# An antibody Fv against the molybdopterin synthase sulfur carrier subunit

The target is the molybdopterin synthase sulfur carrier subunit from Chloroflexota: MASPSSFNARPPADTLADTLVDITVELFGTARIACDRHDVVLRVPSSSTLAEVTKILSEACPELVGKAIAEDTSGLMKSYTLNLNGTAFVSGLAEQRLELREGDTLLLFSSQAGG

The starting Fv is: VH: EVQLVESGGGLVKPGGSLRLSCAASGFTFSDYWMHWVRQTPEKRLEWVATISDDGSEKYFPDSVKGRFTISRDNAKNSLYLQMNSLRAEDTAVYYCARDKFWGPTPGYFVMQVWGQGTTVTVSS VL: DIVMTQTPLSLSVTPGQPASISCKSSQRLNQDYSLDRLNWYLQKPGQSPQLLIYYAFLQASGVPDRFSGSGSGTDFTLKISRVEAEDVGVYYCMQSLDTTLTFGGGTKVEIK

Backbone model:
């Protein structure tokens, strides 16, 4: 059981310090169907990479592997997109740290080629 | 860089007491939960104590509960383990360890940074 | 207390060959959130333990890619895809599900 009482009480003096945060991955389209869920709540390191988040998500919903998540679990399949809080696209940045915060939402949906 | 250095180990008779210290440097000590872990002569690792970043929460296994006390002085970047009523089975190398994440991590502990250890021998 | 059982007790491995270490817990380690509260440590000869893998499969900083973790629930595996001389030591799993922590008994890895 996690104690949430000090998540925001005293931030570290070093702004690069890592913490654990609860985020929601909202699932759309075939991802929602595959997981049979509207969303998944994950606890992740705040500085997780996309690759690390997708590995954690693949453990919560293995049905996404080979569909929304690449077979090696290191990122998304090309036809899928992640958006942070509805404001920033983060898909395709497997090595980049996401700087996640408590309560952040990642929107997972199919991107379609063509226009 | 990030460093933990234990001290205070030695030879003590059964029933005796000993106080271990752990000096921290290279990071903001007051942000992190800290742990003590011991390694027996048989090379088993045994968790001994955990203390929250502000010292308000402390956890112990039943094997040492009531005999050992953990404390910290955040102004001195120091962690302590007071060991009382020592027994032969307390003979071990004692390590201090820093958790990987700042903030509350009960149920999610990850001991990332370890000291070099200090040896405690409890013998007649 | 959650009992952590490691197998084998020791391994003798030819350099360049893979190695696999098992850790089994007496209780599930992935309750309310999907994270498995299972960590792997290596203690090289004469050194303190060092973190290799946390939450079953996340690599600690600076750990070579040849180390990987897998498994969930009660059954976990640490794999070394190609063992090197520097990988010699004792490997321990540790559970952190609650406020009490327990280690596996260790697996000694040697080069033959």
């Amino acid at each position: 059981m996690a104690s949430p009482s000090s998540f925001n009480a005293r931030p570290p003096a070093d702004t690069l310090a890592d913490t654990l945060v609860d985020i929601t991955v909202e699932l759309f389209g075939t991802a929602r169907i595959a997981c049979d869920r509207h969303d998944v709540v994950l606890r992740v390191p705040s500085s997780s990479t996309l690759a690390e988040v997708t590995k954690i998500l693949s453990e919560a919903c293995p049905e996404l592997v080979g569909k929304a998540i690449a077979e090696d679990t290191s990122g998304l399949m090309k036809s899928y997109t992640l958006n942070l809080n509805g404001t920033a696209f983060v898909s395709g940045l497997a090595e980049q740290r996401l700087e996640l915060r408590e309560g952040d939402t990642l929107l997972l949906f199919s991107s379609q080629a063509g226009g | 860089e990030v460093q933990l250095v234990e001290s205070g180990g030695g030879l003590v008779k059964p029933g005796g007491s000993l106080r271990l210290s752990c000096a921290a440097s290279g990071f903001t000590f007051s942000d992190y939960w800290m742990h003590w872990v011991r390694q027996t002569p048989e090379k088993r690792l045994e968790w001994v104590a955990t203390i929250s970043d502000d010292g308000s929460e402390k956890y112990f296994p039943d094997s040492v509960k009531g005999r050992f006390t953990i404390s910290r002085d955040n102004a001195k970047n120091s962690l302590y383990l007071q060991m009382n009523s020592l027994r032969a089975e307390d003979t071990a190398v004692y390590y201090c360890a820093r958790d990987k994440f700042w903030g509350p991590t009960p149920g999610y502990f990850v001991m990332q940074v370890w000291g070099q250890g200090t040896t405690v021998t409890v013998s007649s | 207390d959650i009992v952590m059982t490691q197998t084998p007790l020791s391994l003798s491995v030819t350099p360049g060959q893979p190695a696999s270490i098992s850790c089994k817990s007496s209780q599930r380690l992935n309750q309310d959130y999907s994270l498995d509260r299972l960590n792997w440590y290596l203690q090289k000869p004469g050194q303190s333990p060092q973190l290799l893998i946390y939450y079953a499969f996340l690599q600690a900083s600076g750990v070579p890619d040849r180390f990987s973790g897998s498994g969930s629930g009660t059954d976990f595996t640490l794999k070394i895809s190609r063992v090197e001389a520097e990988d010699v030591g004792v490997y321990y799993c540790m559970q952190s599900l609650d406020t009490t922590l327990t280690f596996g008994g260790g697996t000694k890895v040697e080069i033959k």

The site has a loop side and a helical side. CDR-H3 meets the target loop from R10 to T19 and strand residues L20, R43 and P45. CDR-L1 and CDR-L2 extend from the strands onto a helix bearing E52, K55, I56, E59 and A60.

Binder residues are marked heavy or light, and unmarked residues are the target's. Numbering is sequential along each chain. All structures and rankings here are computed predictions; none comes from a binding measurement.

## 1. Light D36->T

Light D36->T ranks higher than the start and becomes the running best. The CDR-L1 aspartate sits near E59, acid against acid, whereas the neutral threonine makes no persistent target contact. Relief of that repulsion probably explains the gain, which comes even though light Y33 loses its hydrogen bond to D22.

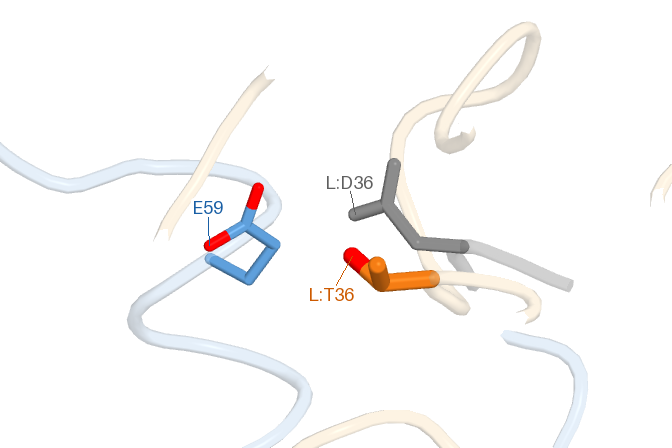
Light D36->T, with the old side chain in gray, the new one in orange and target E59 in blue. Each close-up shows one of several predicted models, with close polar atoms joined by dashes; the text follows the consensus of the predictions, so the two can differ.

## 2. Light F57->N

With light F57->N, the design ranks far lower. In the running best, this CDR-L2 ring rests against K55, whose methylenes offer a nonpolar surface. Asparagine is small and polar, likely a poor substitute, though the variant has no reliable pose in which to check.

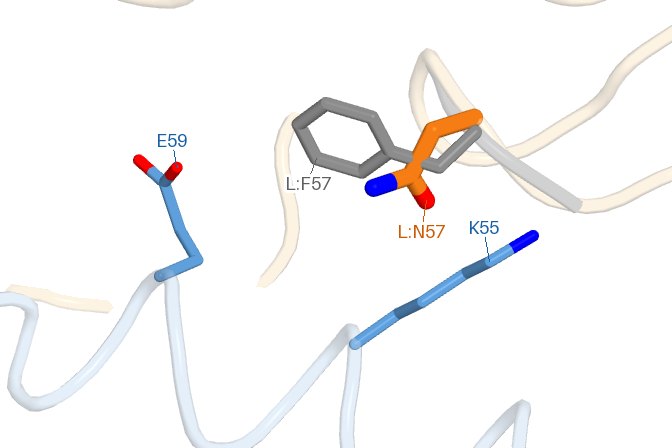
Light F57->N laid onto the earlier design's pose, with target K55 and E59.

## 3. Light L58->F

Light L58->F ranks higher and is carried forward. Leucine at this CDR-L2 position reaches only E52, while phenylalanine also covers K55 and I56, suggesting that the broader ring fits the helix face better. Elsewhere, light S34 gains contact with E59, and light Y55 eases away from L20.

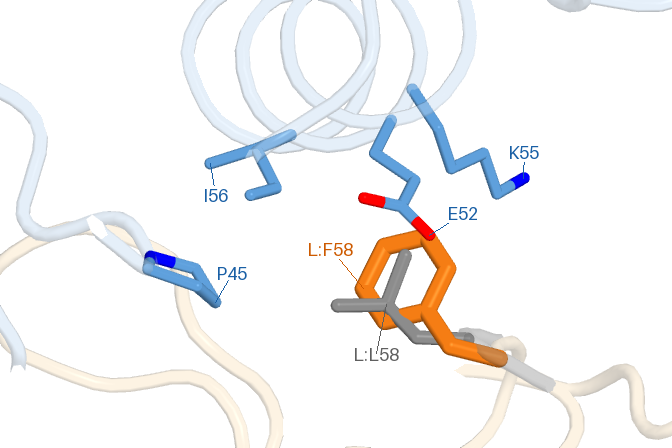
Light L58->F with target P45, E52, K55 and I56.

## 4. Light F57->Q

The light F57->Q design ranks far below the running best, where the ring now lies against both K55 and E59. The variant cannot be placed with confidence. Glutamine is longer than asparagine yet also fares badly, so the need seems to be for nonpolar surface more than reach.

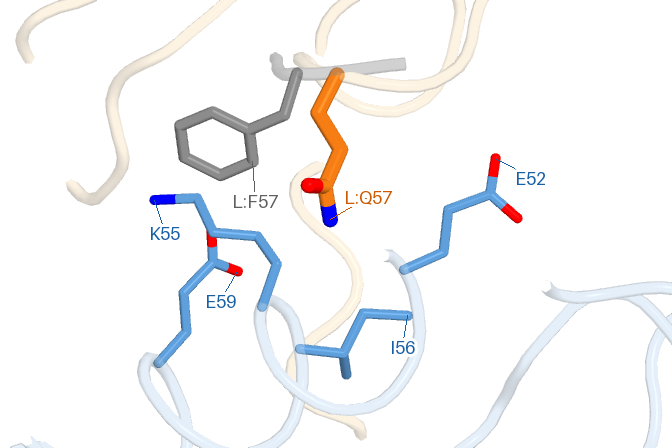
Light F57->Q beside target E52, K55, I56 and E59.

## 5. Light F58->D

Light F58->D ranks much lower. It removes the ring covering E52, K55 and I56, and the binding mode becomes uncertain. A carboxylate would plausibly be unwelcome beside both acidic E52 and hydrophobic I56.

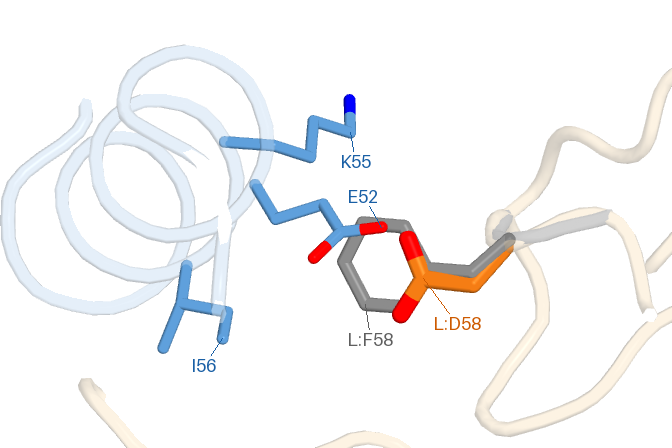
Light F58->D laid onto the earlier design's pose, with target E52, K55 and I56.

## 6. Heavy P104->T

Heavy P104->T ranks higher, giving a new running best. The CDR-H3 proline has no stable contact with the target, and threonine only grazes L20, so contacts hardly explain the gain. Releasing proline's backbone constraint may let the loop settle more comfortably.

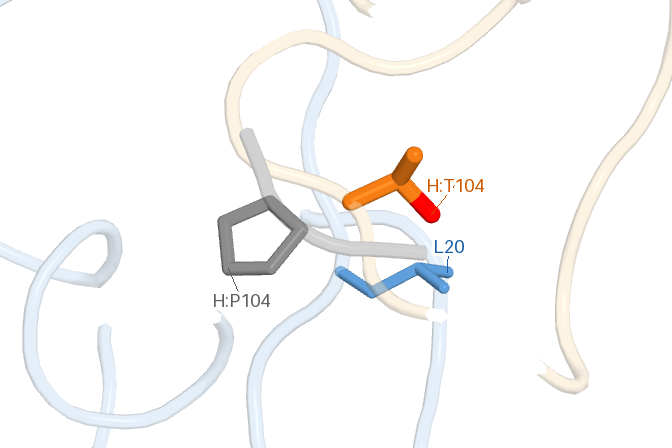
Heavy P104->T near target L20.

## 7. Light Y33->G

Light Y33->G ranks about level with the running best and is not kept. The CDR-L1 tyrosine lies across D22, V41, L42 and R43; glycine merely brushes L42, I56, E59 and A60.

The pose moves, taking light S34 off E59 and A60. Heavy E1 now forms a salt bridge with R10, light L42 meets F7, and light K44 hydrogen-bonds to the F7 backbone. These contacts may offset the loss, so the tie need not mean that the tyrosine is idle.

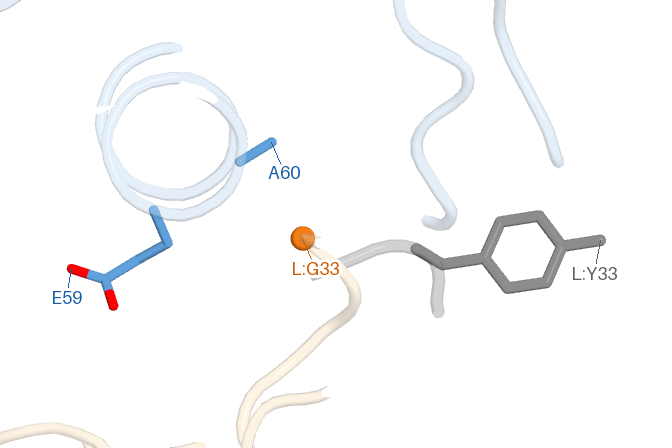
Light Y33->G with target E59 and A60, the old binder laid onto the new pose.

## 8. Heavy W102->R

Heavy W102->R ranks lower. The CDR-H3 tryptophan nestles against R10, P12, A17, D18 and T19, and its backbone hydrogen-bonds to D18 and T19. In an altered pose, arginine retains the D18 backbone bond and contact with A17 and T19, but loses R10 and P12. The flat indole probably suits this loop better than a flexible cation near R10.

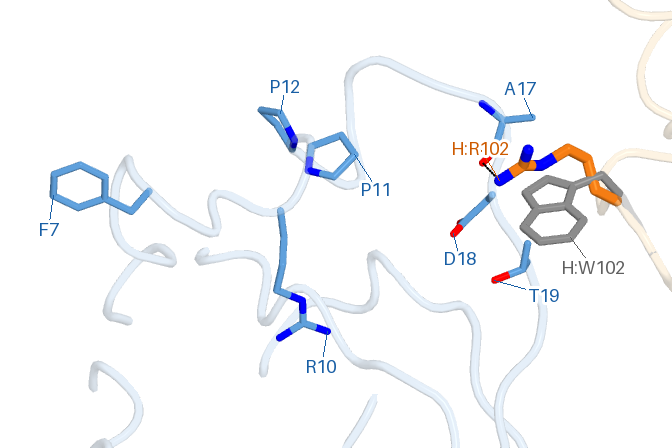
Heavy W102->R with target F7, R10, P11, P12, A17, D18 and T19.

## 9. Light Y55->N

After light Y55->N, the design ranks far lower. This CDR-L2 tyrosine only skims L20, yet asparagine leaves the complex without a dependable pose. So slight a contact does not explain the drop; the ring may instead support the neighbouring binder loops.

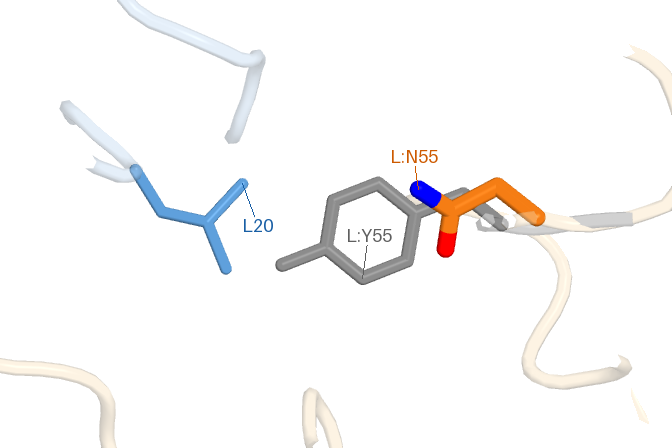
Light Y55->N near target L20.

## 10. Light F58->K

Light F58->K ranks far beneath the running best. Lysine could in principle pair with E52, but it would also sit near K55 and give up the ring's cover of I56. No convincing pose emerges. With either charge faring badly, this position appears to depend on nonpolar packing.

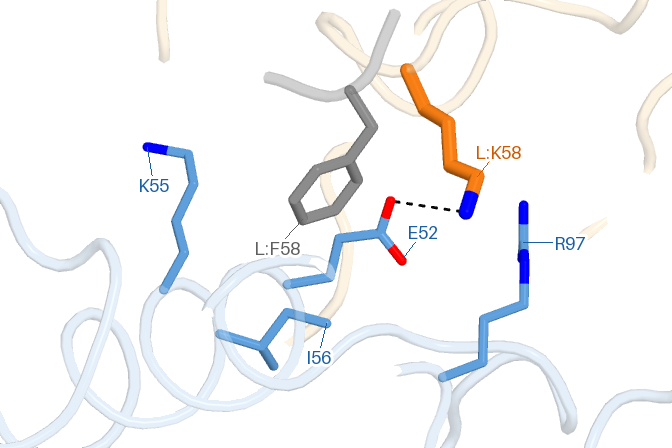
Light F58->K with target E52, K55, I56 and R97.

## 11. Light F58->I

The design carrying light F58->I ranks lower. Isoleucine keeps E52 but loses K55 and I56, much like the original leucine, although light F57 picks up I56. The penalty is milder than for charged residues, suggesting that hydrophobicity helps and the ring's reach adds to it.

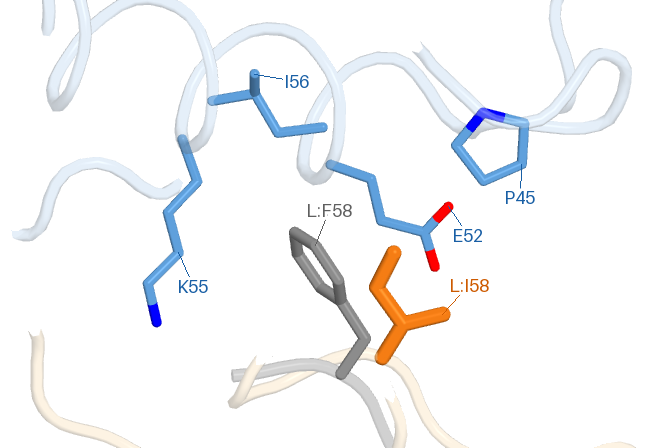
Light F58->I beside target P45, E52, K55 and I56.

## 12. Heavy F101->Y

Heavy F101->Y ranks far lower. The CDR-H3 phenylalanine sits among D18, T19, L20 and P45, and adding just a hydroxyl leaves no trustworthy pose. The niche may be too tight for it, or may bury it without a hydrogen-bond partner.

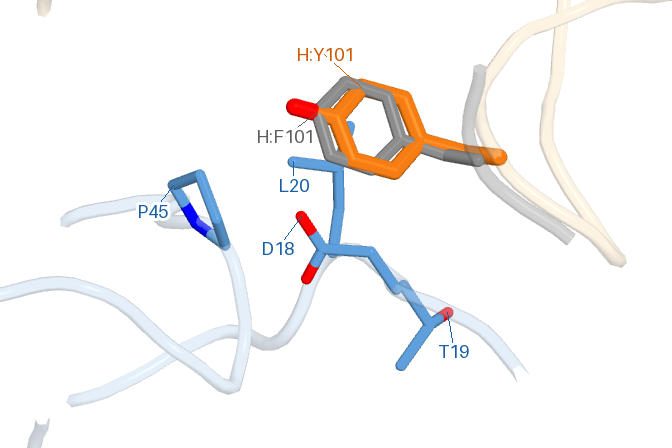
Heavy F101->Y among target D18, T19, L20 and P45.

## 13. Light Y55->L

Light Y55->L also ranks much lower. Tyrosine's faint contact with L20 gives way to a faint one between leucine and P45 as the Fv repositions. Light F57 loses E59, and light F58 trades K55 for P45. Since neither leucine nor asparagine substitutes, the tyrosine may help hold CDR-L2 in register with the helix.

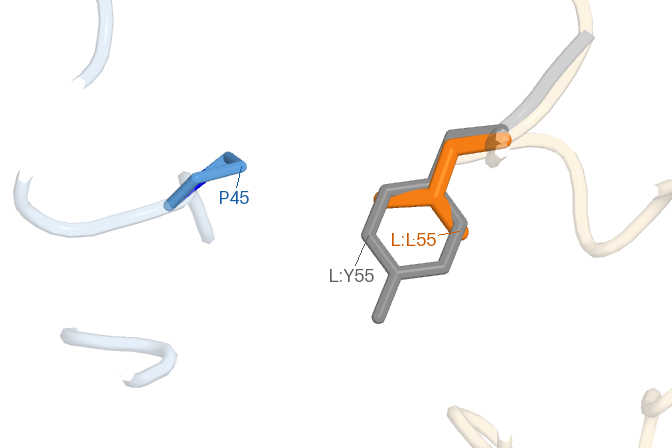
Light Y55->L with target P45, the old binder laid onto the new pose.

## 14. Heavy F101->N

With heavy F101->N, the design ranks far below the running best. Its placement is unresolved, but a small amide would presumably match L20 and P45 poorly. Taken with the tyrosine result, this points to a niche that prefers a wholly nonpolar ring.

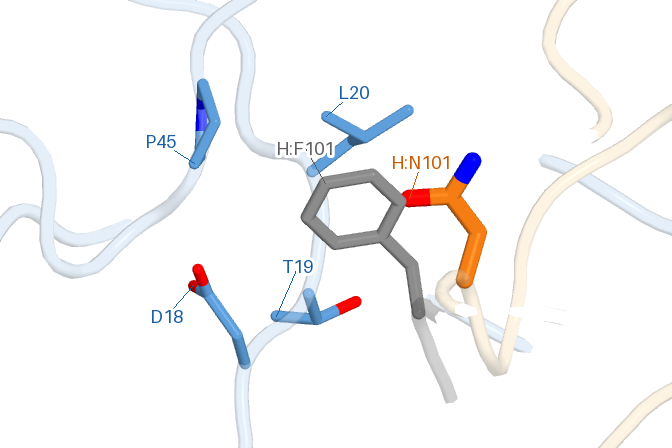
Heavy F101->N laid onto the earlier design's pose, with target D18, T19, L20 and P45.

## 15. Heavy Y108->R

Heavy Y108->R ranks far lower. The CDR-H3 tyrosine leans on L20 and R43, while the arginine variant has no well-defined pose. Losing the ring and bringing a positive charge toward R43 could both contribute.

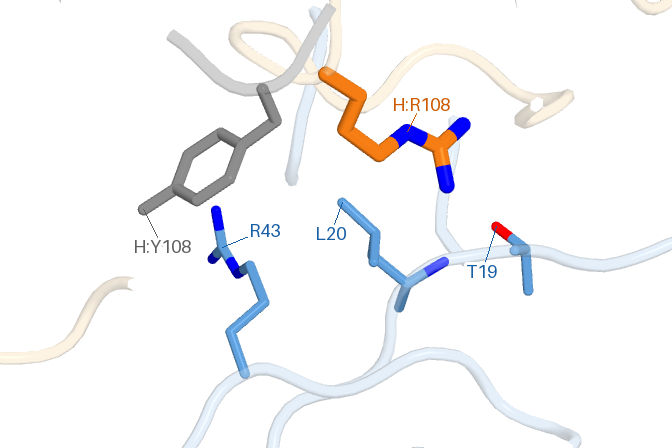
Heavy Y108->R laid onto the earlier design's pose, with target T19, L20 and R43.

## 16. Heavy S30->N

Heavy S30->N leaves the ranking essentially unchanged and is not adopted. Neither side chain at this CDR-H1 position engages the target consistently. The Fv does shift, bringing light L42, light K44 and light L52 against F7, without evident benefit.

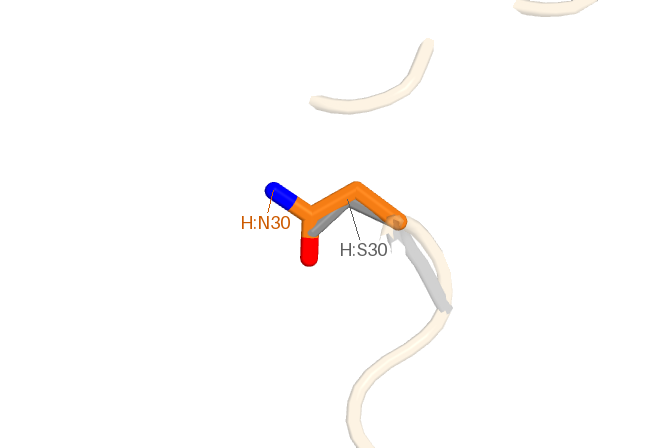
Heavy S30->N, the old binder laid onto the new pose, with no target residue close enough to draw.

## 17. Heavy W33->F

Heavy W33->F ranks about the same, so the running best stands. Neither ring in CDR-H1 makes a lasting target contact, which may be why the swap is tolerated. Light Y55 regains its packing against L20, with no clear effect on rank.

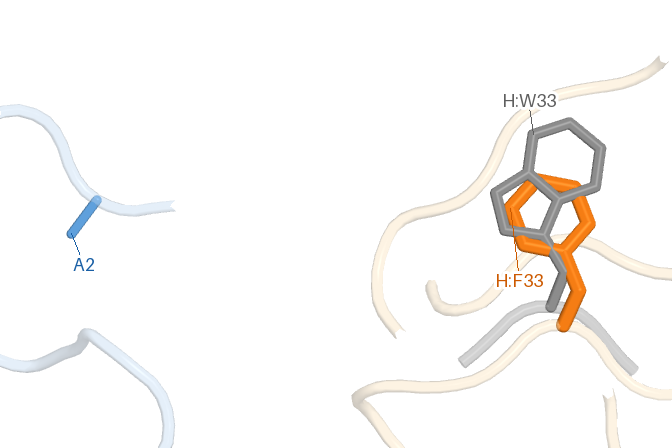
Heavy W33->F with target A2.

## The overall best

Design 6 is the overall best, combining light D36->T, light L58->F and heavy P104->T. It ranks far higher than the start, and its interface is predicted with confidence.

Its sequence is: VH: EVQLVESGGGLVKPGGSLRLSCAASGFTFSDYWMHWVRQTPEKRLEWVATISDDGSEKYFPDSVKGRFTISRDNAKNSLYLQMNSLRAEDTAVYYCARDKFWGTTPGYFVMQVWGQGTTVTVSS VL: DIVMTQTPLSLSVTPGQPASISCKSSQRLNQDYSLTRLNWYLQKPGQSPQLLIYYAFFQASGVPDRFSGSGSGTDFTLKISRVEAEDVGVYYCMQSLDTTLTFGGGTKVEIK

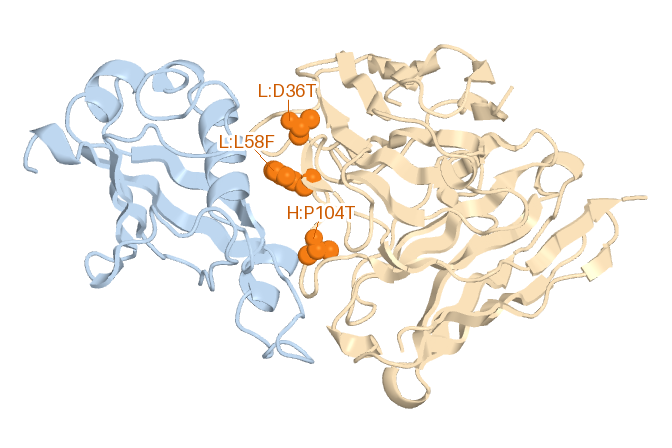
The final complex, with the target pale blue, the binder pale orange and the side chains that differ from the start as orange spheres.

## What this target wants

The predictions favor aromatic packing on both sides of the site. In CDR-H3, that means an unsubstituted ring at heavy F101 against L20 and P45, an indole at heavy W102 along the target loop, and heavy Y108 over L20 and R43. On the helix, despite its charges, they favor the nonpolar rings of light F57 and light F58. Light Y55 is best retained even though it makes little direct contact.

Light Y33, light S34 and light L35 complete the modelled interface, though the first can be replaced with a change of pose and the others are untested. Threonine is preferred to aspartate at light 36, near E59, and to proline at heavy 104. The changes to avoid are placing like charges together, adding a hydroxyl to heavy F101, and exchanging the key rings for amides, charged groups or smaller aliphatic side chains.